Target, an acyl carrier protein from Actinomycetes: MAYSEKEILDGLAEIIDEIAGVPAAEVTPEKSFVDDLDIDSLSMVEIAVAAQDKFGVEIPDDQLKDLKTVQDVINYIQK

Starting binder, a nanobody: DVQLVESGGGLVQPGGSLRLSCAASESISSFLVMAWYRQGPGEQRELVAVITNRGITYYADSVKGRFTISRDNAKNMVYLLMSNLRPEDTAVYYCNRSARSPWGQGTQVTVSS

Co-folded model of the target and the binder:
Amino acid sequence: MAYSEKEILDGLAEIIDEIAGVPAAEVTPEKSFVDDLDIDSLSMVEIAVAAQDKFGVEIPDDQLKDLKTVQDVINYIQK
Amino acid sequence: DVQLVESGGGLVQPGGSLRLSCAASESISSFLVMAWYRQGPGEQRELVAVITNRGITYYADSVKGRFTISRDNAKNMVYLLMSNLRPEDTAVYYCNRSARSPWGQGTQVTVSS
Repeated sequence: MAYSEKEILDGLAEIIDEIAGVPAAEVTPEKSFVDDLDIDSLSMVEIAVAAQDKFGVEIPDDQLKDLKTVQDVINYIQK
Repeated sequence: DVQLVESGGGLVQPGGSLRLSCAASESISSFLVMAWYRQGPGEQRELVAVITNRGITYYADSVKGRFTISRDNAKNMVYLLMSNLRPEDTAVYYCNRSARSPWGQGTQVTVSS
């Protein structure tokens, strides 16, 4: 089963809001987790784990470090 | 606000075991994740383990195979079972639900011969 880009974005926005306190409306594909959304490394791991649960994907730590923007995560989940 | 109270820490010999508990003041069933963290002397707080609502888990490499996180939504409890403890596991351990939750007092774990 494949998720649309919109479904992934909406789900990520909800996860990021709940875990990191970033309003869902600020979460757009071009945003950088660190530079634009000010998400720290602890929150980033938690967000990744929640995303794995929600979308049924696996994101190993060594791959997580390469996912710098919201679009990067969307692309990863759509694989 | 949800209040989280950590307990179960103590002094233990290397190779020993402890179970940490995290009691929540209200239902945790709606939290996307619960997590354990630790902070050693003069160090930054680090993530130890995460568990999702559905029981998906993550462990830091330093504790993988030795620690087990679990949650009991009916009792509003989160646990960290620590086995084969090492001196480098000495730290204050905290649980938390999200970046927005205040940090509790934590529970001290000291591994020393």

The site is mostly helical. It offers hydrophobic side chains, including target Ile19, Leu42, Val45 and Val49, among the acidic target Glu18, Glu46, Asp53 and Asp61. Residues belong to the binder unless marked as the target's, and numbering is sequential along each chain, with no antibody scheme applied.

Every structure, gain and loss here is a computational estimate, not a measurement. Each design is compared with the reference, the best design so far, which is initially the starting binder.

Do p.Leu32Asn and p.Arg97Glu make the association less stable?

Prediction: Yes, it becomes less stable. In CDR1, position 32 trades packing against target Ile15 and Glu18 for a hydrogen bond to target Asp53. In CDR3, reversing the charge at 97 removes a salt bridge to target Glu18. Either loss could matter.

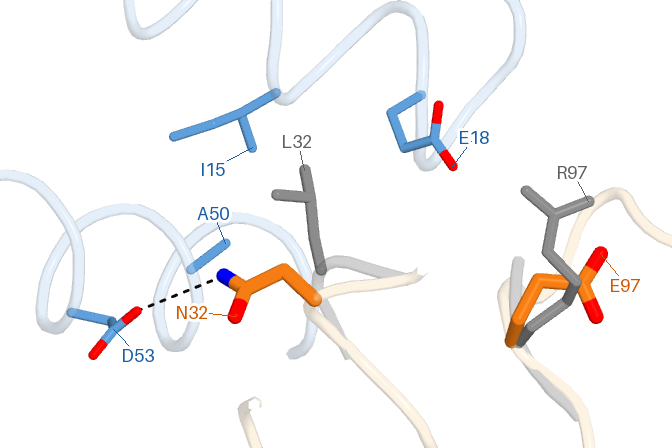
Swaps p.Leu32Asn and p.Arg97Glu with target Ile15, Glu18 and Asp53; old side chains are gray, new ones orange and target residues blue. Only one of the repeated predictions is pictured each time, with dashes for its possible hydrogen bonds; a bond that most other predictions lack is treated as absent in the text.

Do p.Ala35Asn and p.Asn53Arg improve affinity?

Prediction: Yes, affinity improves, and this design becomes the reference. Asn35 in CDR1 rests against target Glu46, which alanine hardly reaches. Arg53 in CDR2 finds no steady partner, though its charge may suit the acidic surface.

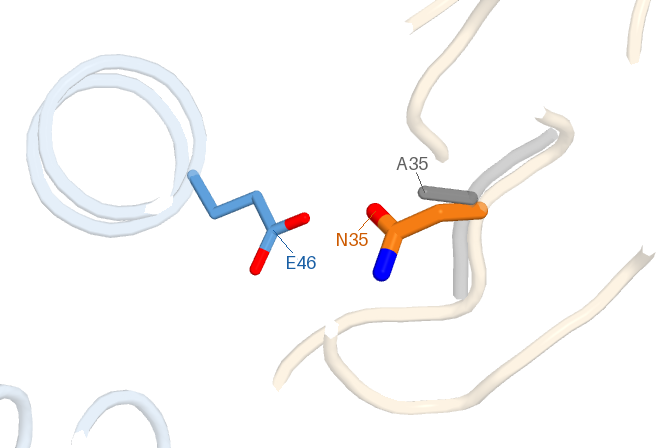
Swap p.Ala35Asn beside target Glu46.

Is the design with p.Tyr58Phe and p.Ser98Phe worth making for tighter binding?

Prediction: No, it probably binds far worse. Phe58 in CDR2 keeps tyrosine's packing against target Val45, Val49 and Asp61 but lacks the hydroxyl that bonds to that aspartate. Phe98 adds bulk against target Glu18 and Ile19, which apparently does not compensate.

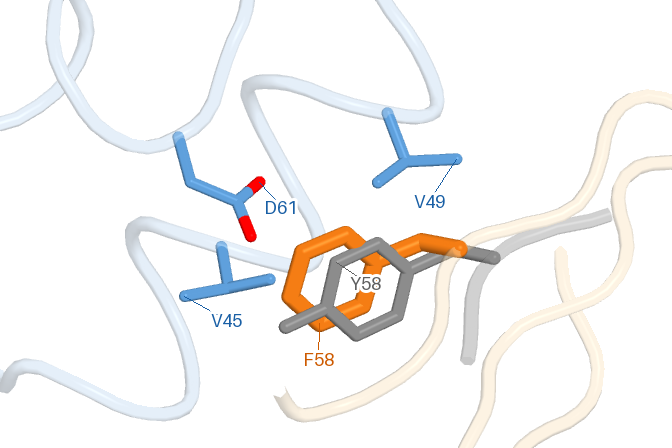
Swap p.Tyr58Phe with target Val45, Val49 and Asp61.

Do p.Ser30Arg, p.Thr52Arg, p.Ser98Tyr and p.Ala99Val loosen the binder's hold?

Prediction: Yes, greatly, and the binder cannot be placed reliably. In the reference, Thr52 touches target Val49 and hydrogen-bonds to target Asp53. Arginine may not fit there, but every swap adds bulk, so the cause is uncertain.

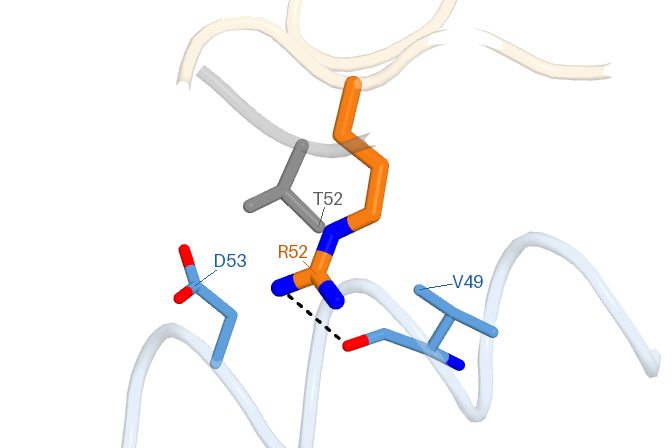
Swap p.Thr52Arg with target Val49 and Asp53.

Do p.Leu32Asn and p.Asn35Tyr destabilize the complex?

Prediction: Yes, it becomes far less stable. Asn32 gains a side-chain hydrogen bond to target Glu18 but gives up leucine's hydrophobic contact with target Ile15. Tyr35 still meets target Glu46, where its ring may be too large.

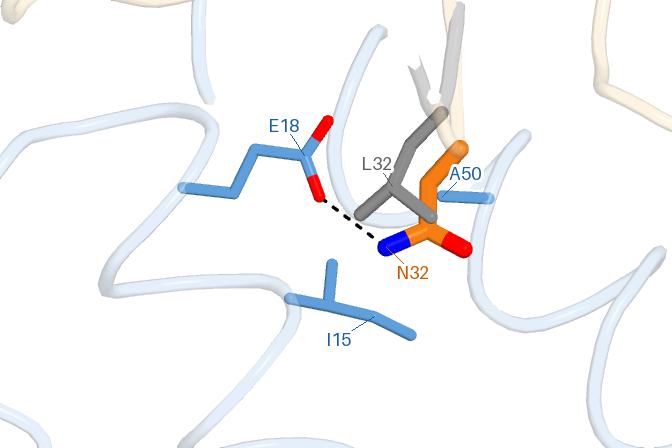
Swap p.Leu32Asn with target Ile15, Glu18 and Ala50.

Does affinity rise with p.Val33Ile and p.Arg54Gly?

Prediction: Yes, it rises, and both swaps enter the reference. The larger Ile33 keeps valine's contacts with target Ile19 and Ala50 and also reaches target Glu46. Gly54 replaces a salt bridge to target Asp53 with a backbone hydrogen bond, perhaps helped by glycine's conformational freedom.

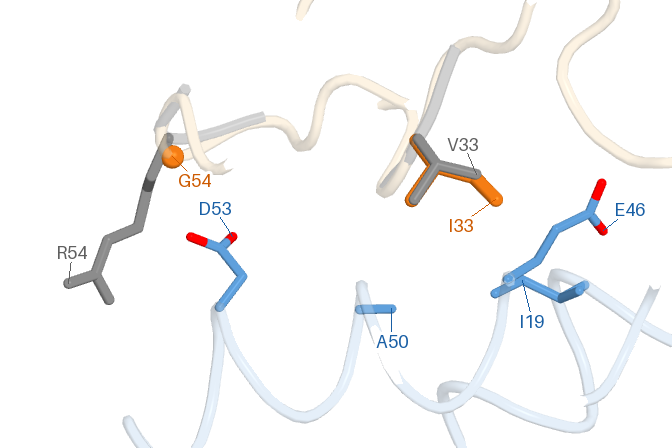
Swaps p.Val33Ile and p.Arg54Gly with target Ile19, Glu46, Ala50 and Asp53.

If tighter binding is the goal, are p.Ser98Phe and p.Ala99Arg worth making?

Prediction: No, binding probably weakens. Arg99 forms a salt bridge with target Asp40 but loses alanine's packing against target Leu42 and its backbone bond to target Glu46. Phe98 forfeits serine's hydrogen bond to the backbone of target Ile19. The new charge pair seems insufficient repayment.

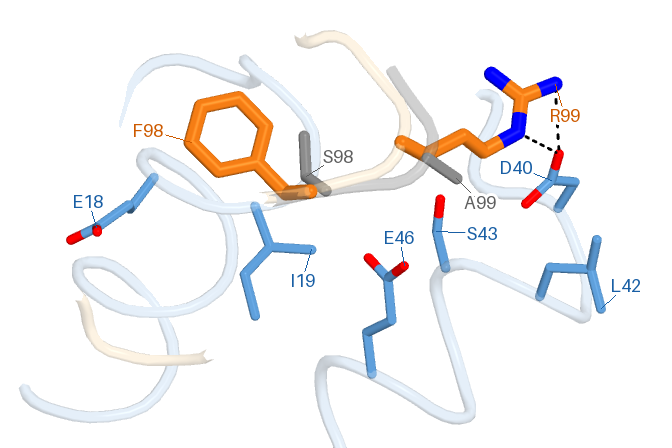
Swaps p.Ser98Phe and p.Ala99Arg with target Ile19, Asp40, Leu42 and Glu46.

Do p.Gly54Arg, p.Tyr58Phe, p.Ser98Asn and p.Ala99Asp reduce the hold on the target?

Prediction: Yes, the hold is reduced. Arg54 regains its salt bridge to target Asp53, and Asn98 bonds to the backbone of target Glu18. However, Phe58 loses touch with target Asp61, and Asp99, while bonding to target Ser43, brings a possibly repulsive charge near target Glu46.

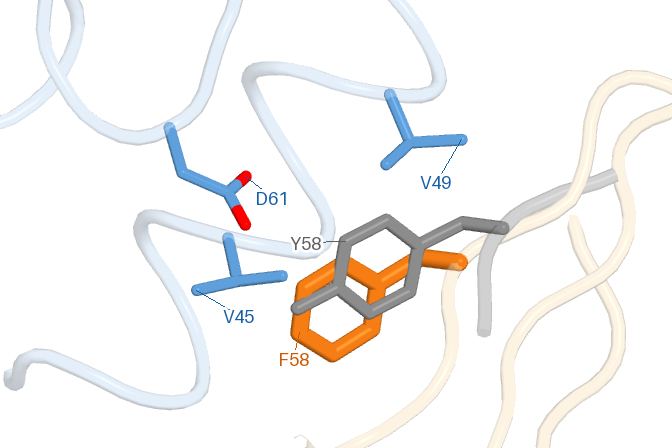
Swap p.Tyr58Phe beside target Val45, Val49 and Asp61.

Is the association less stable with p.Gly54Lys and p.Tyr58Ile?

Prediction: Yes, much less stable. Lys54 preserves the backbone bond to target Asp53. Ile58 reaches only target Val49, abandoning target Val45 and Asp61, so the missing tyrosine is a plausible cause.

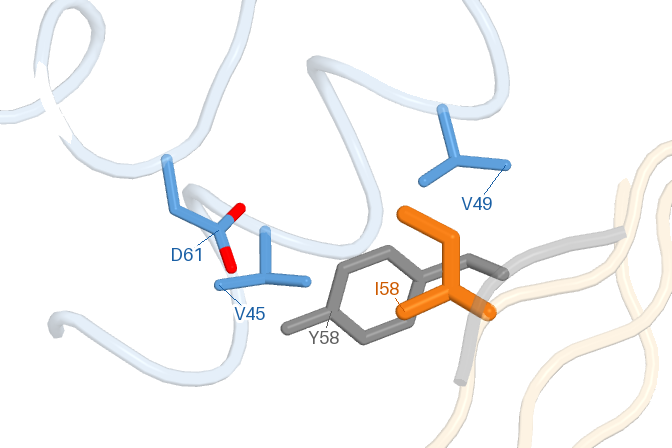
Swap p.Tyr58Ile with target Val45, Val49 and Asp61.

Can p.Ile33Val, p.Gly54Arg, p.Tyr58Ile and p.Ala99Ser improve affinity?

Prediction: No, affinity drops sharply. Val33 retains only target Ala50, Ile58 retains only target Val49, and Arg54 lacks glycine's backbone bond to target Asp53. Ser99 adds a hydrogen bond to target Ser43, but any benefit is hidden among these losses.

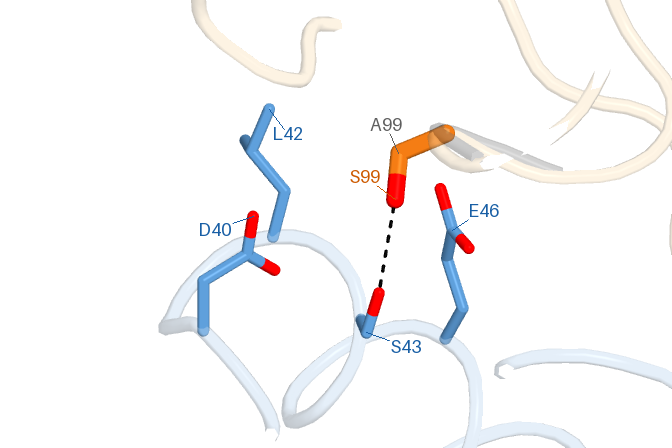
Swap p.Ala99Ser with target Leu42, Ser43 and Glu46.

Does the design with p.Ile33Phe and p.Arg97Thr merit synthesis for tighter binding?

Prediction: No, it probably binds worse. Phe33 touches the same target residues as isoleucine, while neutral Thr97 cannot keep the salt bridge to target Glu18. This echoes the earlier charge reversal at 97, although neither design isolates that position.

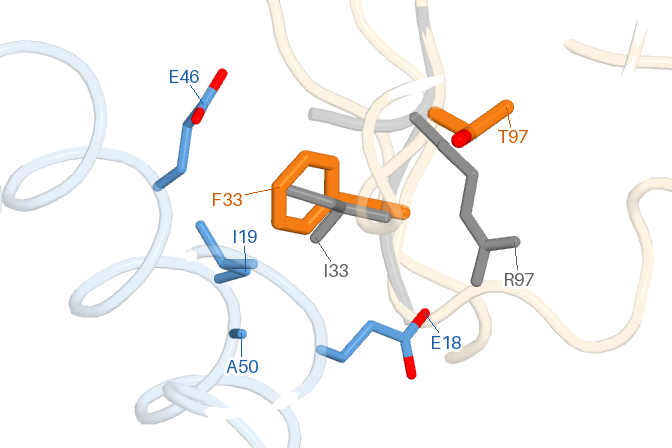
Swaps p.Ile33Phe and p.Arg97Thr with target Glu18, Ile19, Glu46 and Ala50.

Does the hold weaken with p.Thr52Val, p.Arg53Tyr, p.Arg97Phe and p.Ser98Asp?

Prediction: Yes, severely, and no dependable binding arrangement emerges, so only the old contacts offer clues. Valine lacks the hydroxyl that Thr52 offers target Asp53. Losing Arg97 while adding Asp98 also makes CDR3 more negative near target Glu18.

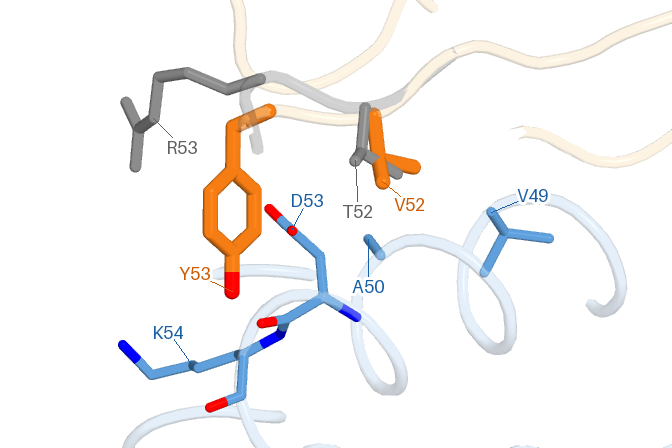
Swaps p.Thr52Val and p.Arg53Tyr laid onto the reference pose, with target Val49, Ala50, Asp53 and Lys54.

Do p.Ser30Asn, p.Asn35Met, p.Val50Phe and p.Ala99Trp make the complex less stable?

Prediction: Yes, far less stable. Met35 touches target Glu46 without asparagine's hydrogen bond, and Trp99 loses alanine's contacts with target Leu42 and Glu46. Phe50 spreads from target Val49 onto target Val45 and Glu46. It may crowd Tyr58, which loses its contact with target Val49 and its bond to target Asp61.

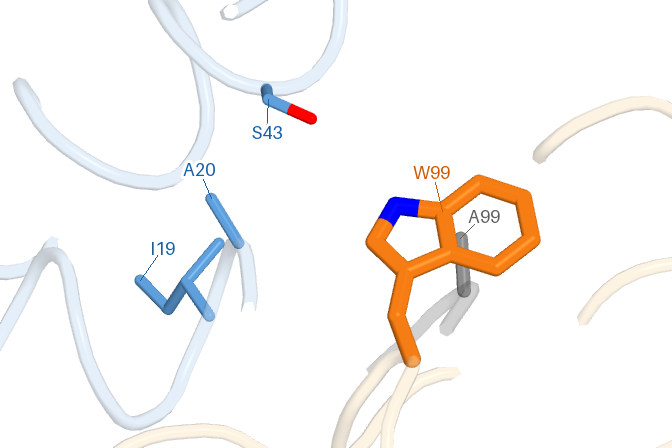
Swap p.Ala99Trp with target Ile19, Ala20 and Ser43, the old binder laid onto the new pose.

Is affinity improved by p.Ile33Glu, p.Ser98Ala, p.Ala99Ser and p.Ser101Gly?

Prediction: Yes, affinity improves, and all four swaps join the reference. Ser99 keeps alanine's contacts and adds hydrogen bonds to target Ser43 and Glu46. Ala98 still rests on target Ile19, Gly101 has no steady contact, and the unchanged Arg100 gains bonds to the backbone of target Glu18 and Ile19.

Glu33 leaves target Ile19 and bonds to the backbone of target Ala50, but sits near the like charge of target Glu46, to which Asn35 loses its bond. The new CDR3 hydrogen bonds may outweigh these costs, though no single swap can be credited.

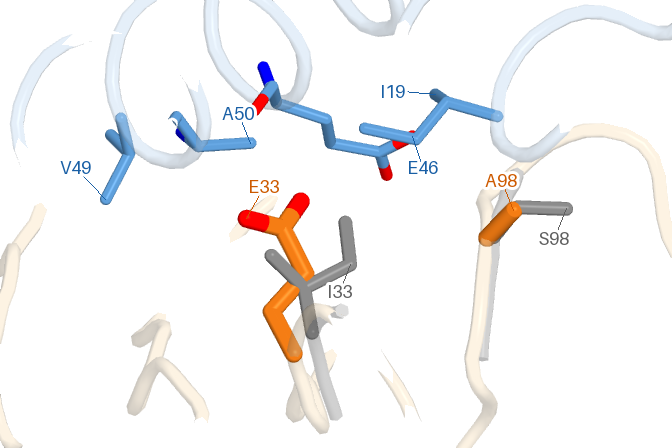
Swaps p.Ile33Glu and p.Ser98Ala with target Ile19, Glu46, Val49 and Ala50.

Are p.Asn35Leu and p.Gly54Ala worth making for a tighter binder?

Prediction: No, binding is probably far worse. Leu35 lies against target Glu46, which asparagine now only grazes, and Ala54 keeps the backbone bond to target Asp53. The contacts do not explain so large a drop.

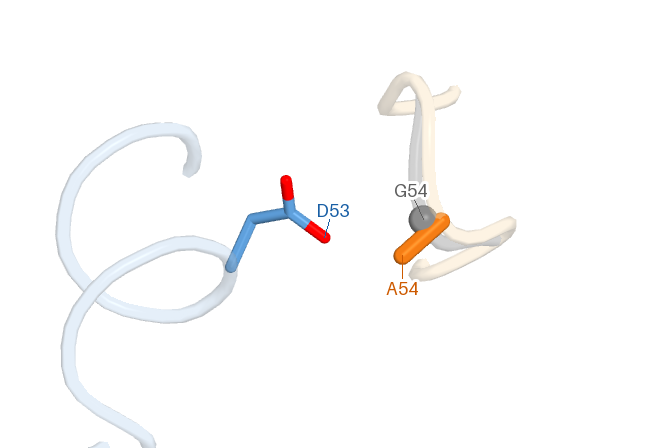
Swap p.Gly54Ala beside target Asp53.

Do p.Tyr58Phe and p.Ser99Gly reduce the binder's grip?

Prediction: Yes, greatly. Both swaps remove a hydroxyl. Phe58 loses contact with target Asp61, while Gly99 loses the side-chain bonds to target Ser43 and Glu46 and the packing against target Leu42. Hydroxyl donors appear to suit these carboxylates.

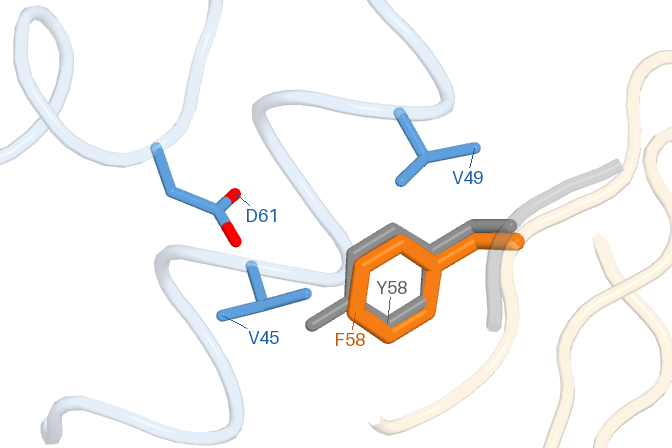
Swap p.Tyr58Phe near target Val45, Val49 and Asp61.

Do p.Arg53Tyr and p.Ile56Tyr destabilize the association?

Prediction: Yes, stability falls. Tyr56 adds contact with target Val49 and a hydrogen bond to target Gln52, but Tyr58 stops packing against target Asp61. Position 53 only skims target Asp53 either way, though losing its positive charge may matter.

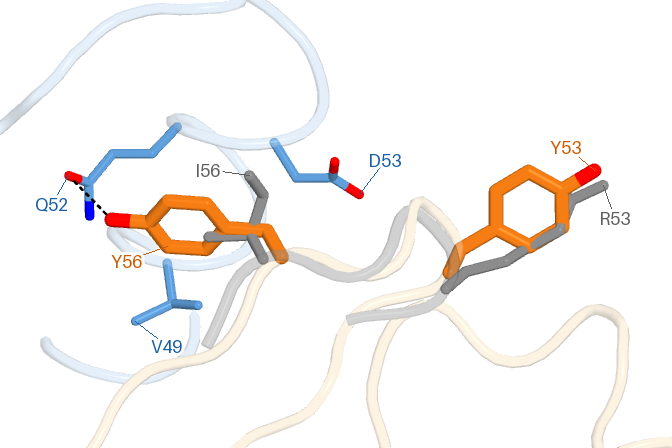
Swaps p.Arg53Tyr and p.Ile56Tyr with target Val49, Gln52 and Asp53.

Do p.Tyr58Asn and p.Arg100Asn raise affinity?

Prediction: No, affinity falls steeply. Asn58 is polar but apparently too short to reach target Val45 and Asp61. Asn100 still bonds to the target backbone, yet loses arginine's packing along target Ala20 and Gly21.

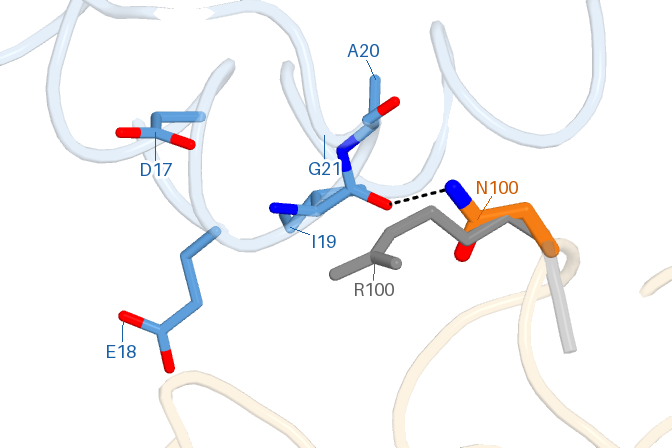
Swap p.Arg100Asn with target Asp17 through Gly21.

Is the design with p.Glu33Ile, p.Thr52Arg, p.Tyr58Val and p.Arg100Trp worth synthesizing for tighter binding?

Prediction: No, it probably binds far worse, and its position on the target is uncertain. The swaps replace side chains that hydrogen-bond across the site, so the damage cannot be assigned to any one of them.

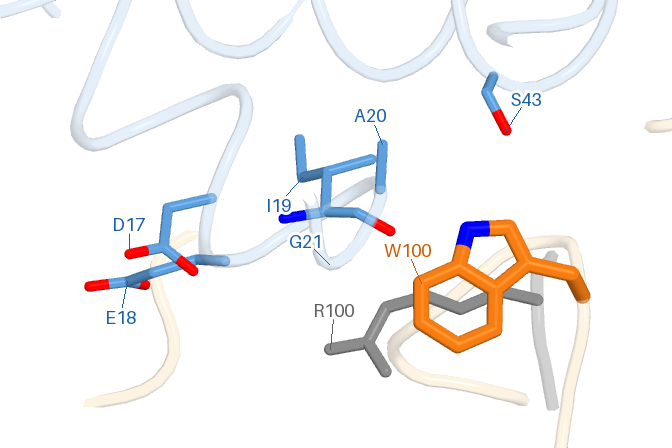
Swap p.Arg100Trp laid onto the reference pose, with target Asp17 through Gly21 and Ser43.

The best design overall carries p.Val33Glu, p.Ala35Asn, p.Asn53Arg, p.Arg54Gly, p.Ser98Ala, p.Ala99Ser and p.Ser101Gly. It is predicted to bind far better than the starting binder, with a confidently modelled interface.

Final sequence: DVQLVESGGGLVQPGGSLRLSCAASESISSFLEMNWYRQGPGEQRELVAVITRGGITYYADSVKGRFTISRDNAKNMVYLLMSNLRPEDTAVYYCNRASRGPWGQGTQVTVSS

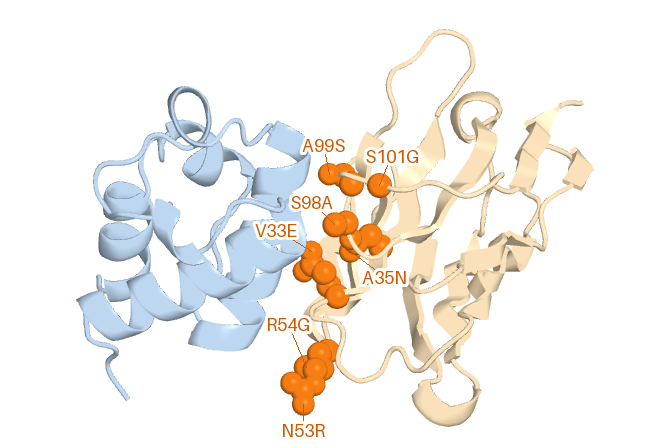
The final complex, with the target pale blue, the binder pale orange and side chains that differ from the start as orange spheres.

What does this target want from a binder? Every design combines swaps, so preferences at single positions are inferences.

In CDR2, the predictions favor Tyr58, whose ring covers target Val45 and Val49 while its hydroxyl reaches target Asp61. Every design replacing it fares worse. They also favor compact, polar Thr52 and flexible Gly54 beside target Asp53.

In CDR3, they favor Arg97 for its charge near target Glu18, Arg100 along the target backbone, and small residues between them: alanine at 98 and a serine at 99 that can bond to target Ser43 and Glu46.

In CDR1, they favor hydrophobic Leu32 against target Ile15 and modest, polar Asn35 near target Glu46. Glu33 is accommodated, although its own value is unclear. Framework Tyr37 and Leu47 cover target Leu42 in the final model but are never varied.

The predictions argue against large or hydrophobic replacements at 35, bulk at 52, 98 or 99, and removing the hydroxyls and arginines that face the target's acidic residues. A new contact elsewhere often fails to make up for those losses.